# Mutating a minibinder against an RxLR effector candidate

Target sequence: MNWFFSPSSSSASATVPRNVQLSASTPQGRSAPSQDDASQHKKRGNDYFKLKNYEAAIREYSFGIDEKPTATLYSNRSAAYCALGQFQSAREDADEAIKLDPEWAKTYSRKGKALYGLAMYKKAADAYARGLELCLRGALGEAQQRDKEME

Starting binder: MEERLKEALELIPKFFEILDEPDEDEHKGGDSGSPHPPSPSSGTSPKYIKIAKELLKELKEFMK

Here is the predicted structure of the unmutated complex.
């Protein structure tokens, strides 16, 4: 009788190698700034991203988003999804980043790249155009504001 | 015509060359107030502005 080999396939599903269920209780018993926790998850996600470990990066960004959803976390997770070819998930995260910061040109480029991967070329062109318009508005507005202040 | 769109759609990610890199700092909102889209150094060069305008023109022509 051996106990337990046939269930190993279900155990294998539970082989999330991250036994971090232990560290779900963060060692920081803290009063407040869950923002610091989200920043640490962002940094870990970025480290994994640079190692091309996009699955681990997505997991860390997801933990950060659970603590504090920011446009940067969604934008970074979108990039990791694109790198895996998971273009629908990348599009959804780009849309969330846009909702949180609708004037950030980079998030529209994230959306455009995801839409391109979905072969949705007209929508990709629209998203990219929105990003380019924001870049140009920033450059032109800054120059005109400078001129007004010197008058 | 469609060849130009394909070129633009392939060039725009390179224009935003940081697409393949995560952001280290929290974005402070409003690219309209800060001209650091793909190059976080100071200022927006005239060459970058010209390229962005040309890409935008090509995209708008396609979307007509």
């Amino acid at each position: 009788m051996n106990w337990f080999f046939s269930p190993s396939s279900s155990s294998a599903s539970a082989t999330v190698p991250r036994n971090v269920q232990l560290s779900a209780s963060t060692p920081q018993g803290r009063s407040a700034p869950s923002q610091d926790d989200a920043s640490q998850h962002k940094k870990r996600g970025n480290d994994y991203f640079k190692l091309k470990n996009y699955e681990a990066a997505i997991r860390e960004y997801s933990f950060g988003i659970d603590e504090k959803p920011t446009a940067t976390l969604y934008s970074n997770r979108s990039a990791a999804y694109c790198a895996l070819g998971q273009f629908q998930s990348a599009r959804e995260d780009a849309d969330e980043a846009i909702k949180l910061d609708p004037e950030w040109a980079k998030t529209y480029s994230r959306k455009g790249k995801a839409l391109y991967g979905l072969a949705m070329y007209k929508k990709a062109a629209d998203a990219y155009a929105r990003g380019l318009e924001l870049c140009l508005r920033g450059a032109l507005g800054e120059a005109q504001q400078r001129d007004k202040e010197m008058e | 015509m469609e060849e130009r769109l394909k070129e633009a759609l392939e060039l725009i990610p390179k224009f935003f060359e940081i697409l393949d890199e995560p952001d280290e700092d929290e974005h402070k909102g409003g690219d309209s107030g800060s001209p650091h889209p793909p190059s976080p150094s100071s200022g927006t060069s005239p060459k970058y502005i010209k390229i962005a305008k040309e890409l935008l023109k090509e995209l708008k022509e396609f979307m007509k």

The target was an RxLR effector candidate protein from the Peronosporaceae, and the binder was a 64-residue minibinder with two helices joined by a long loop. The site was mostly helical. Target residues Y116, Y121, A125, Y128, A129, L132 and L136 formed a largely nonpolar surface, flanked by basic K106, R110 and K113 and acidic D126 and E133. The binder covered it with L9, I12, P13, F15 and F16 from its first helix and L56, L59, F62 and M63 from its second.

All structures and binding changes described here came from a computational model, and none was measured. Each candidate was built on, and compared with, the best design up to that point, called the parent sequence.

## 1. L9I

Binder L9, on the first helix, lay against target Y116, Y121, A125 and Y128. Changing it to isoleucine left computed binding about where it was, and the mutation was not kept.

The pose shifted, and I9 retained only Y116. Elsewhere, binder E10 gained a hydrogen bond to Y116 and binder F16 reached Y128, which may have compensated for the lost packing.

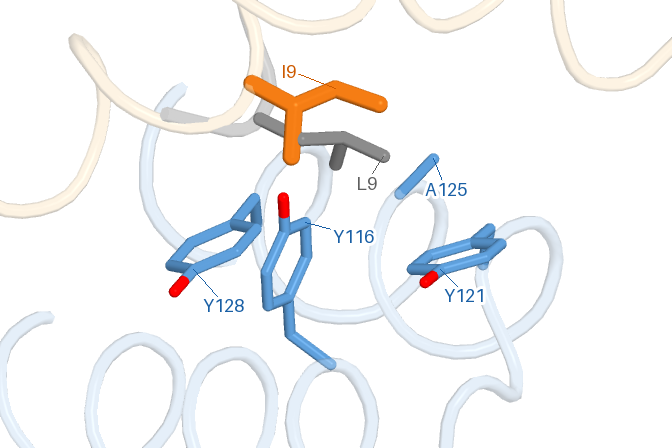
L9I beside target Y116, Y121, A125 and Y128, with the old side chain in gray, the new one in orange and target residues in blue. These views use one predicted model apiece and draw its polar contacts as dashes; some don't hold up in repeat predictions, and the text doesn't count them.

## 2. P22L/G30A

Binder P22, late in the first helix, packed against target N46 and F49, while G30 in the loop grazed D101 and E103. The pair of mutations was predicted to boost binding, and this candidate became the parent sequence.

Neither new residue made a lasting target contact. The binder settled differently, with L9 reaching target A124, F16 reaching A105 and E10 hydrogen bonding to Y116. Binder D20 lost its salt bridge to K113, and D23 let go of N76 and W104. The benefit was probably indirect, through altered backbone preferences, and could not be assigned to either mutation.

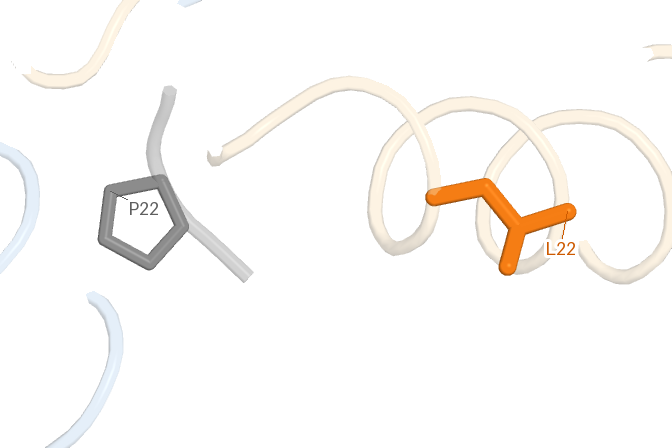
P22L, with the old binder overlaid on the new pose and no target residue near enough to draw.

## 3. I12T

On the first helix, binder I12 rested on target Y128 and L132. Threonine made no appreciable difference to predicted binding, so isoleucine stayed.

T12 kept both partners in a shifted pose, and binder D23 formed a salt bridge to target K106. Threonine is branched like isoleucine and still has a methyl group, which apparently offered enough nonpolar surface here.

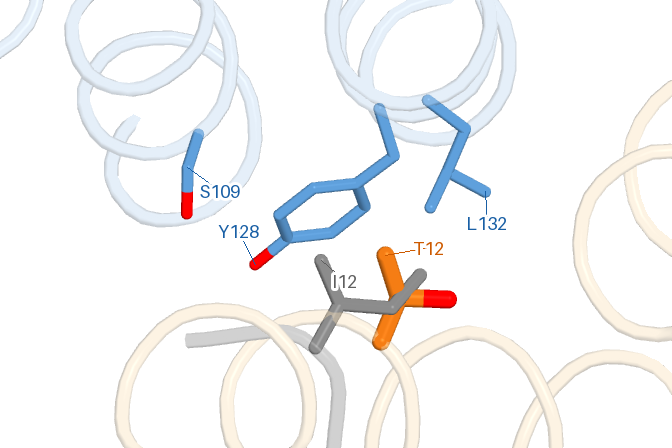
I12T with target S109, Y128 and L132.

## 4. L5F/K60E

Binder L5 only brushed target Y121 and A125, and K60, on the second helix, formed a salt bridge with E133. With both mutated, computed binding was essentially unchanged, and the parent sequence stood.

F5 packed against Y121 and A125, whereas E60 put a negative charge beside E133. The pose moved, and binder L9 lost A124. Better packing may have offset charge repulsion, or both effects may have been small.

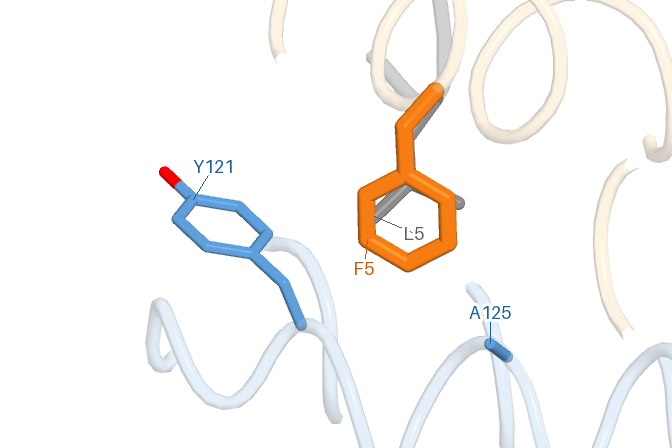
L5F with target Y121 and A125.

## 5. K6L

Binder K6, near the start of the first helix, made only glancing contact with target Y116. Leucine was predicted neither to boost nor to diminish binding and was not adopted.

As the pose shifted, L6 packed on target Y121 and binder F62 met K122. Extra nonpolar contact at this margin seemed to be worth little.

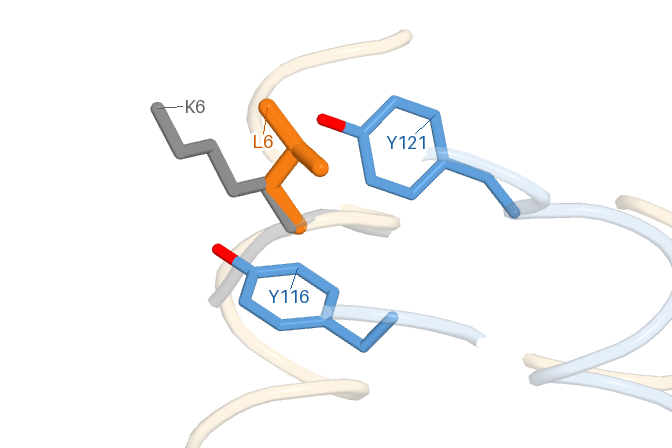
K6L with target Y116 and Y121.

## 6. P40K/K57N

Binder P40, in the loop, lay on target C135, while K57 on the second helix had no persistent partner. Computed binding held level, and neither mutation was carried forward.

In the shifted pose, K40 merely skimmed target E103 and E142, and N57 stayed clear of the target. The proline's contact with C135 looked dispensable, and bringing lysine near acidic residues did not yield a salt bridge.

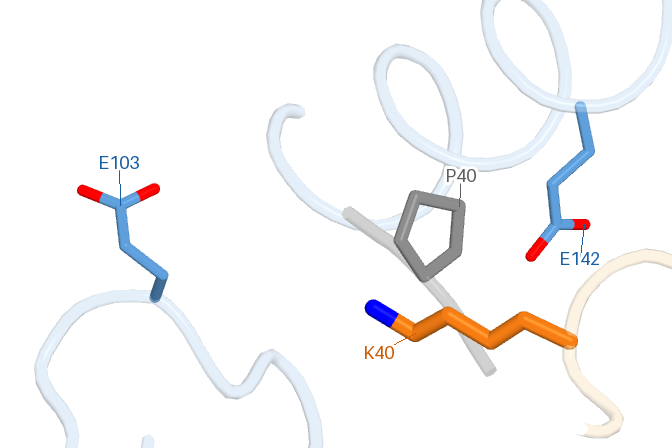
P40K with target E103 and E142, the old binder overlaid on the new pose.

## 7. L9M

In the parent sequence, binder L9 touched target Y116, Y121, A124, A125 and Y128. Computed binding went up with methionine, and L9M joined the parent sequence.

M9 kept the same partners, while binder F62, on the other helix, gained packing against Y121, K122 and A125. Methionine is unbranched and flexible, so it may have fitted among the tyrosines in a way that also let the second helix settle. That would fit the earlier result with isoleucine, which is just as nonpolar but branches close to the backbone and brought no gain.

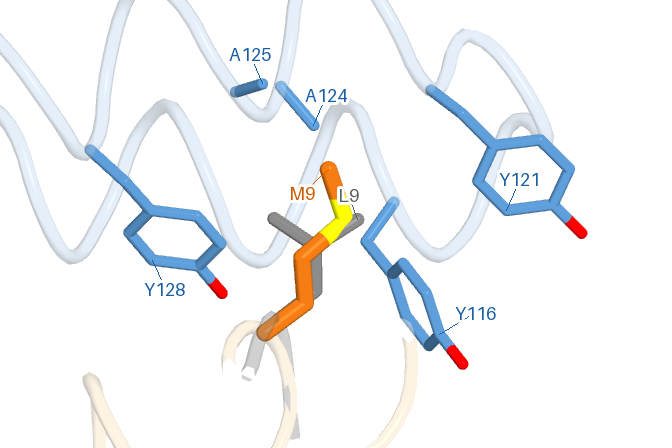
L9M with target Y116, Y121, A124, A125 and Y128.

## 8. E10D/P13A/F16Y/F62W

Binder E10 hydrogen bonded to target Y116, and P13 packed on K113 and Y128. F16 sat among A105, S109, G131, L132 and C135, and F62 covered Y121, K122 and A125. Together, these mutations were predicted to diminish binding sharply, and they were discarded.

The shorter D10 and A13 had no stable contacts, and W62 held only A125. Y16 packed on S109 and Y128 and hydrogen bonded to the backbone of Y128 and L132, but gave up A105, G131 and C135. A hollow lined by small residues may suit a plain phenyl ring better than one bearing a hydroxyl, although any of the mutations could have contributed to the drop.

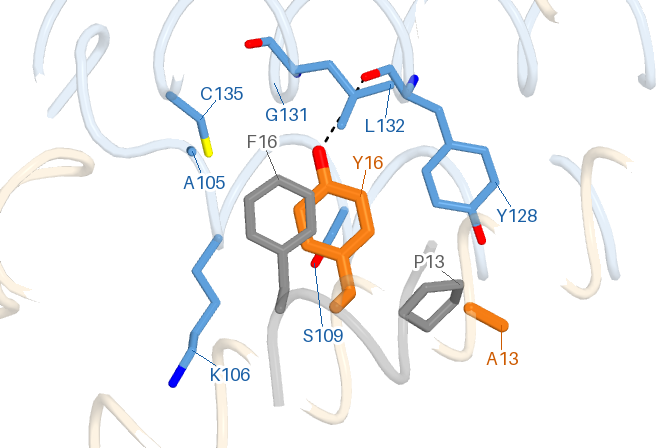
F16Y and P13A with target A105, K106, S109, Y128, G131, L132 and C135.

## 9. I12E

Binder I12, still against target Y128 and L132, was next changed to glutamate. Computed binding went down steeply, and the candidate was dropped.

No reliable pose emerged, so new contacts could not be described. The likely cost was burying a carboxylate against an aromatic ring and a leucine. Since threonine had been tolerated, the position seemed to accept a small, neutral polar group but not this longer, charged one.

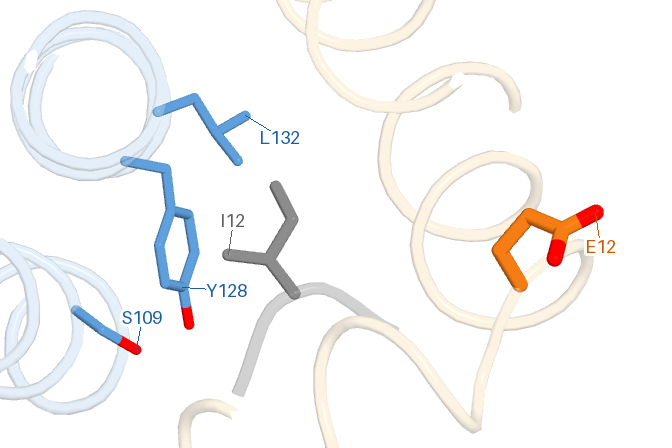
I12E with target S109, Y128 and L132, the variant overlaid on the earlier design's pose.

## 10. K6R/P13I

Binder K6 lay just within reach of target Y116, and P13 rested on K113 and Y128. This combination was predicted to diminish binding and was set aside.

R6 packed on Y121, and I13 on Y116 and Y128. The pose changed, with binder F16 losing A105 and F62 losing Y121, despite a new salt bridge from D20 to target R110. Replacing proline's compact ring may have altered how the first helix sat, though this candidate alone could not separate the mutations.

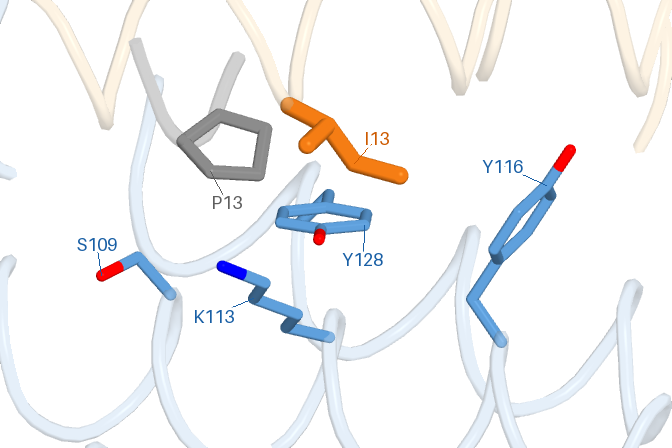
P13I with target S109, K113, Y116 and Y128.

## 11. L59S

From the second helix, binder L59 packed against target A125, Y128 and A129. Serine caused a large fall in computed binding, so leucine remained.

S59 hydrogen bonded to the backbone of A125, but the leucine's packing was gone, and binder M9 lost Y121. The target's alanines leave a shallow surface that probably needs a substantial nonpolar side chain to cover it. A hydrogen bond was evidently a poor substitute.

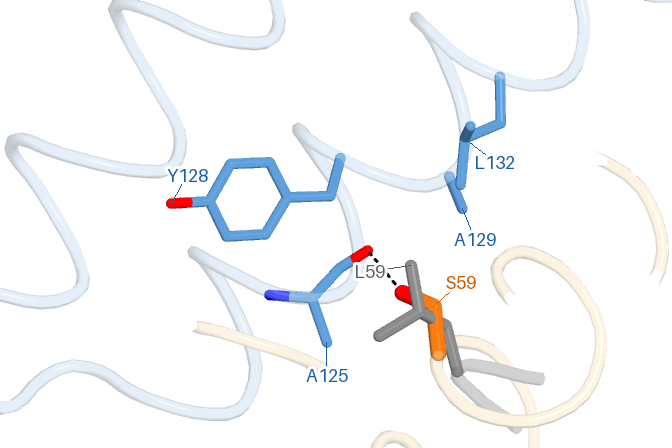
L59S with target A125, Y128, A129 and L132.

## 12. F15S/F16N/K53I/F62M

Binder F15 leaned on target L132, and F16 filled the hollow between A105, S109, G131, L132 and C135. On the second helix, K53 touched L136 and F62 lay over Y121, K122 and A125. Predicted binding was far weaker for this candidate, which went no further.

Its placement on the target was too uncertain to interpret. Exchanging adjacent phenylalanines for small polar residues plausibly removed much of the nonpolar cover around L132, but the roles of K53I and F62M remained unknown.

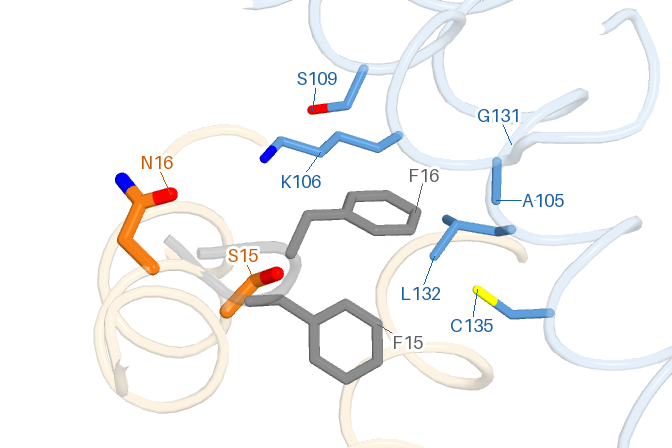
F16N and F15S with target A105, K106, S109, G131, L132 and C135, the variant overlaid on the earlier design's pose.

## 13. P13S/P38V/L55Q/M63K

Binder P13 contacted target K113 and Y128, and M63 packed on A125 and D126. P38 in the loop and L55 on the second helix only grazed W104 and L132, respectively. Computed binding went down, leaving the parent sequence in place.

S13 barely reached the proline's partners, V38 had no regular contact, and Q55 remained marginal. K63 formed a salt bridge with D126, but in the shifted pose its neighbor F62 came away from Y121, K122 and A125. The new ion pair apparently did not make up for the packing lost on both helices.

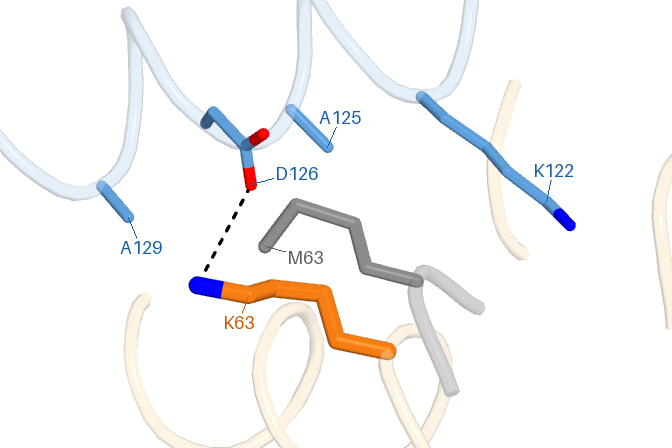
M63K with target K122, A125, D126 and A129.

## 14. E10D/S32A/P37L/L56F

Binder E10 hydrogen bonded to target Y116, and L56 lay on A129, L132 and E133. In the loop, S32 had no steady partner and P37 brushed W104. The set was predicted to diminish binding and was not retained.

D10 again failed to hold Y116, and neither new loop residue engaged the target. F56 kept the leucine's partners and added L136, but the pose moved, separating binder K60 from E133 and P13 from K113. The larger ring may have displaced the second helix, or the shortened acid may have been responsible.

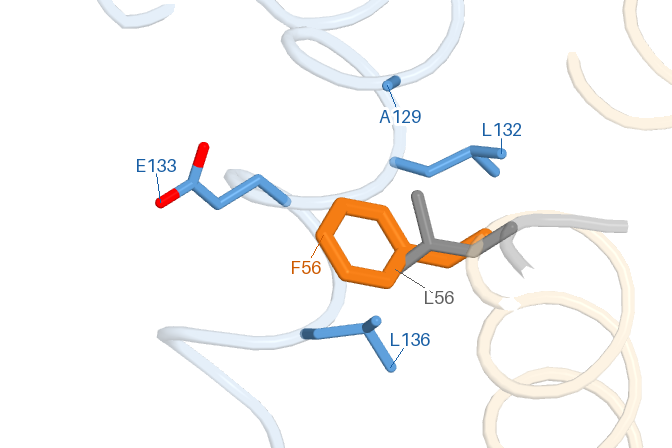
L56F with target A129, L132, E133 and L136.

## 15. K6R

Binder K6, at the fringe of target Y116, was now changed to arginine alone. Computed binding scarcely moved, and the parent sequence kept lysine.

R6 touched Y116 just as lightly, as might be expected of a conservative change at an edge. This pointed to P13I as the likelier cause of the decline in candidate 10.

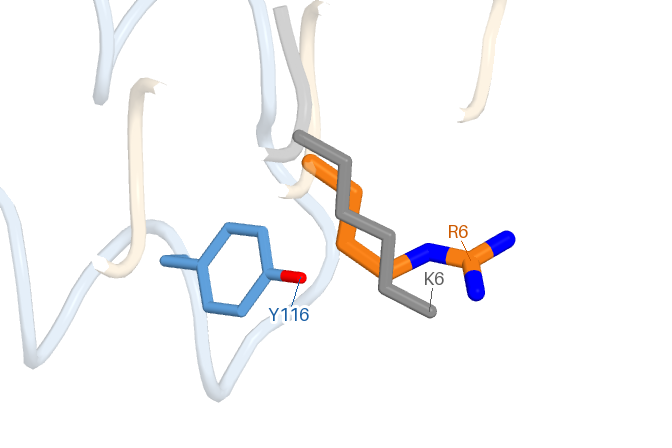
K6R with target Y116.

## 16. S34A

Binder S34 sat in the loop without a consistent target contact. Alanine had no clear effect on predicted binding and was not kept.

A34 likewise had no partner, and binder M9 slipped away from target A124. Neither that contact nor the serine hydroxyl appeared to matter much.

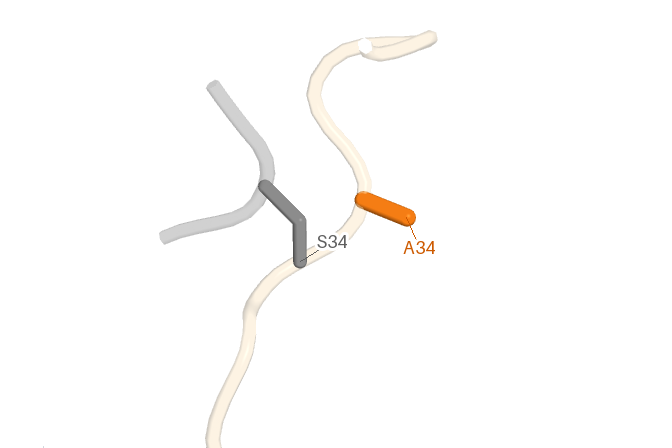
S34A, with no target residue near enough to draw.

## 17. K6R/E21S/P38L/L55F

Binder K6, P38 and L55 made only faint contact with target Y116, W104 and L132, respectively, and E21 had no lasting partner. These mutations were predicted to boost binding, and all entered the parent sequence.

R6 and F55 remained peripheral, and S21 and L38 had no stable target contacts. The visible gain was at binder E17, which formed salt bridges with target K106 and R110, while M9 lost A124 and I12 lost L132. Removing the nearby charge of E21 may have helped E17 engage the basic patch. That remained an inference, since only K6R had been tried alone, and to no effect.

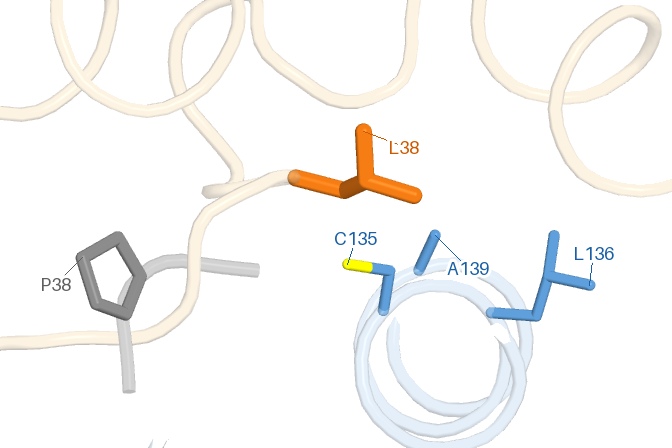
P38L with target C135, L136 and A139, the old binder overlaid on the new pose.

## 18. G33V

Binder G33 was another loop residue with no regular target partner. With valine, computed binding stayed much the same, and the mutation was left out.

The pose shifted, but V33 found nothing to pack against. This stretch of loop seemed able to accept a bulkier, less flexible residue without profiting from it.

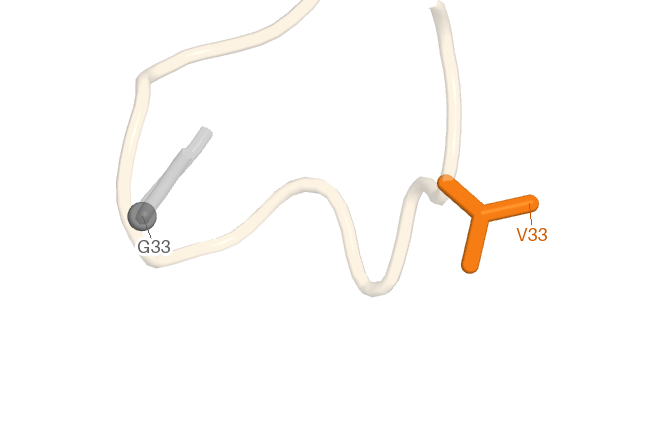
G33V, with the old binder overlaid on the new pose and no target residue near enough to draw.

## The final design and the target's preferences

Final binder: MEERLREAMELIPKFFEILDSLDEDEHKGADSGSPHPLSPSSGTSPKYIKIAKEFLKELKEFMK

Candidate 17 was the best overall, differing from the start by K6R/L9M/E21S/P22L/G30A/P38L/L55F. Its predicted binding was far stronger than the starting binder's, and its interface was modelled with confidence.

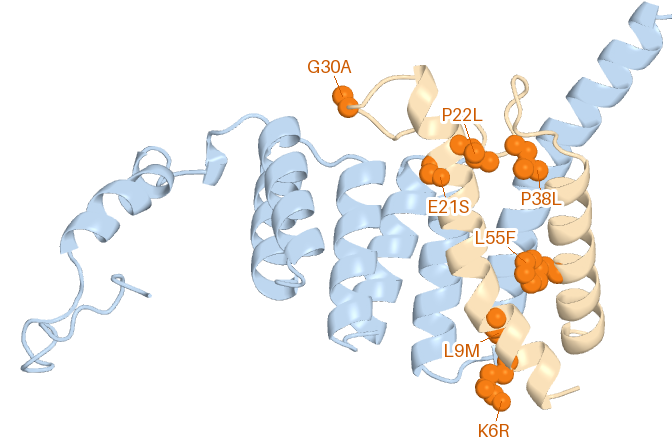
The whole final complex, with the target in pale blue, the binder in pale orange and side chains that differ from the start as orange spheres.

The predictions favored nonpolar cover, from both binder helices, over the target surface around Y121, A125, Y128 and L132. The clearest preferences came from single mutations: flexible methionine at binder position 9, a substantial hydrophobe such as leucine at 59, and an uncharged residue at 12. Candidates with several mutations gave less direct support for keeping compact P13, the phenylalanines at 15, 16 and 62, and aliphatic L56 and M63.

Around that core, the best-predicted design paired binder E17 with target K106 and R110, D20 with K106, E10 with Y116 and K60 with E133, although the last pairing was not essential. Binder position 6 and loop positions 33 and 34 tolerated the changes tried, and some gains arose from mutations that hardly touched the target. The predictions argued against burying an acid beside target Y128 and L132, and against trading close nonpolar packing for a lone hydrogen bond or salt bridge.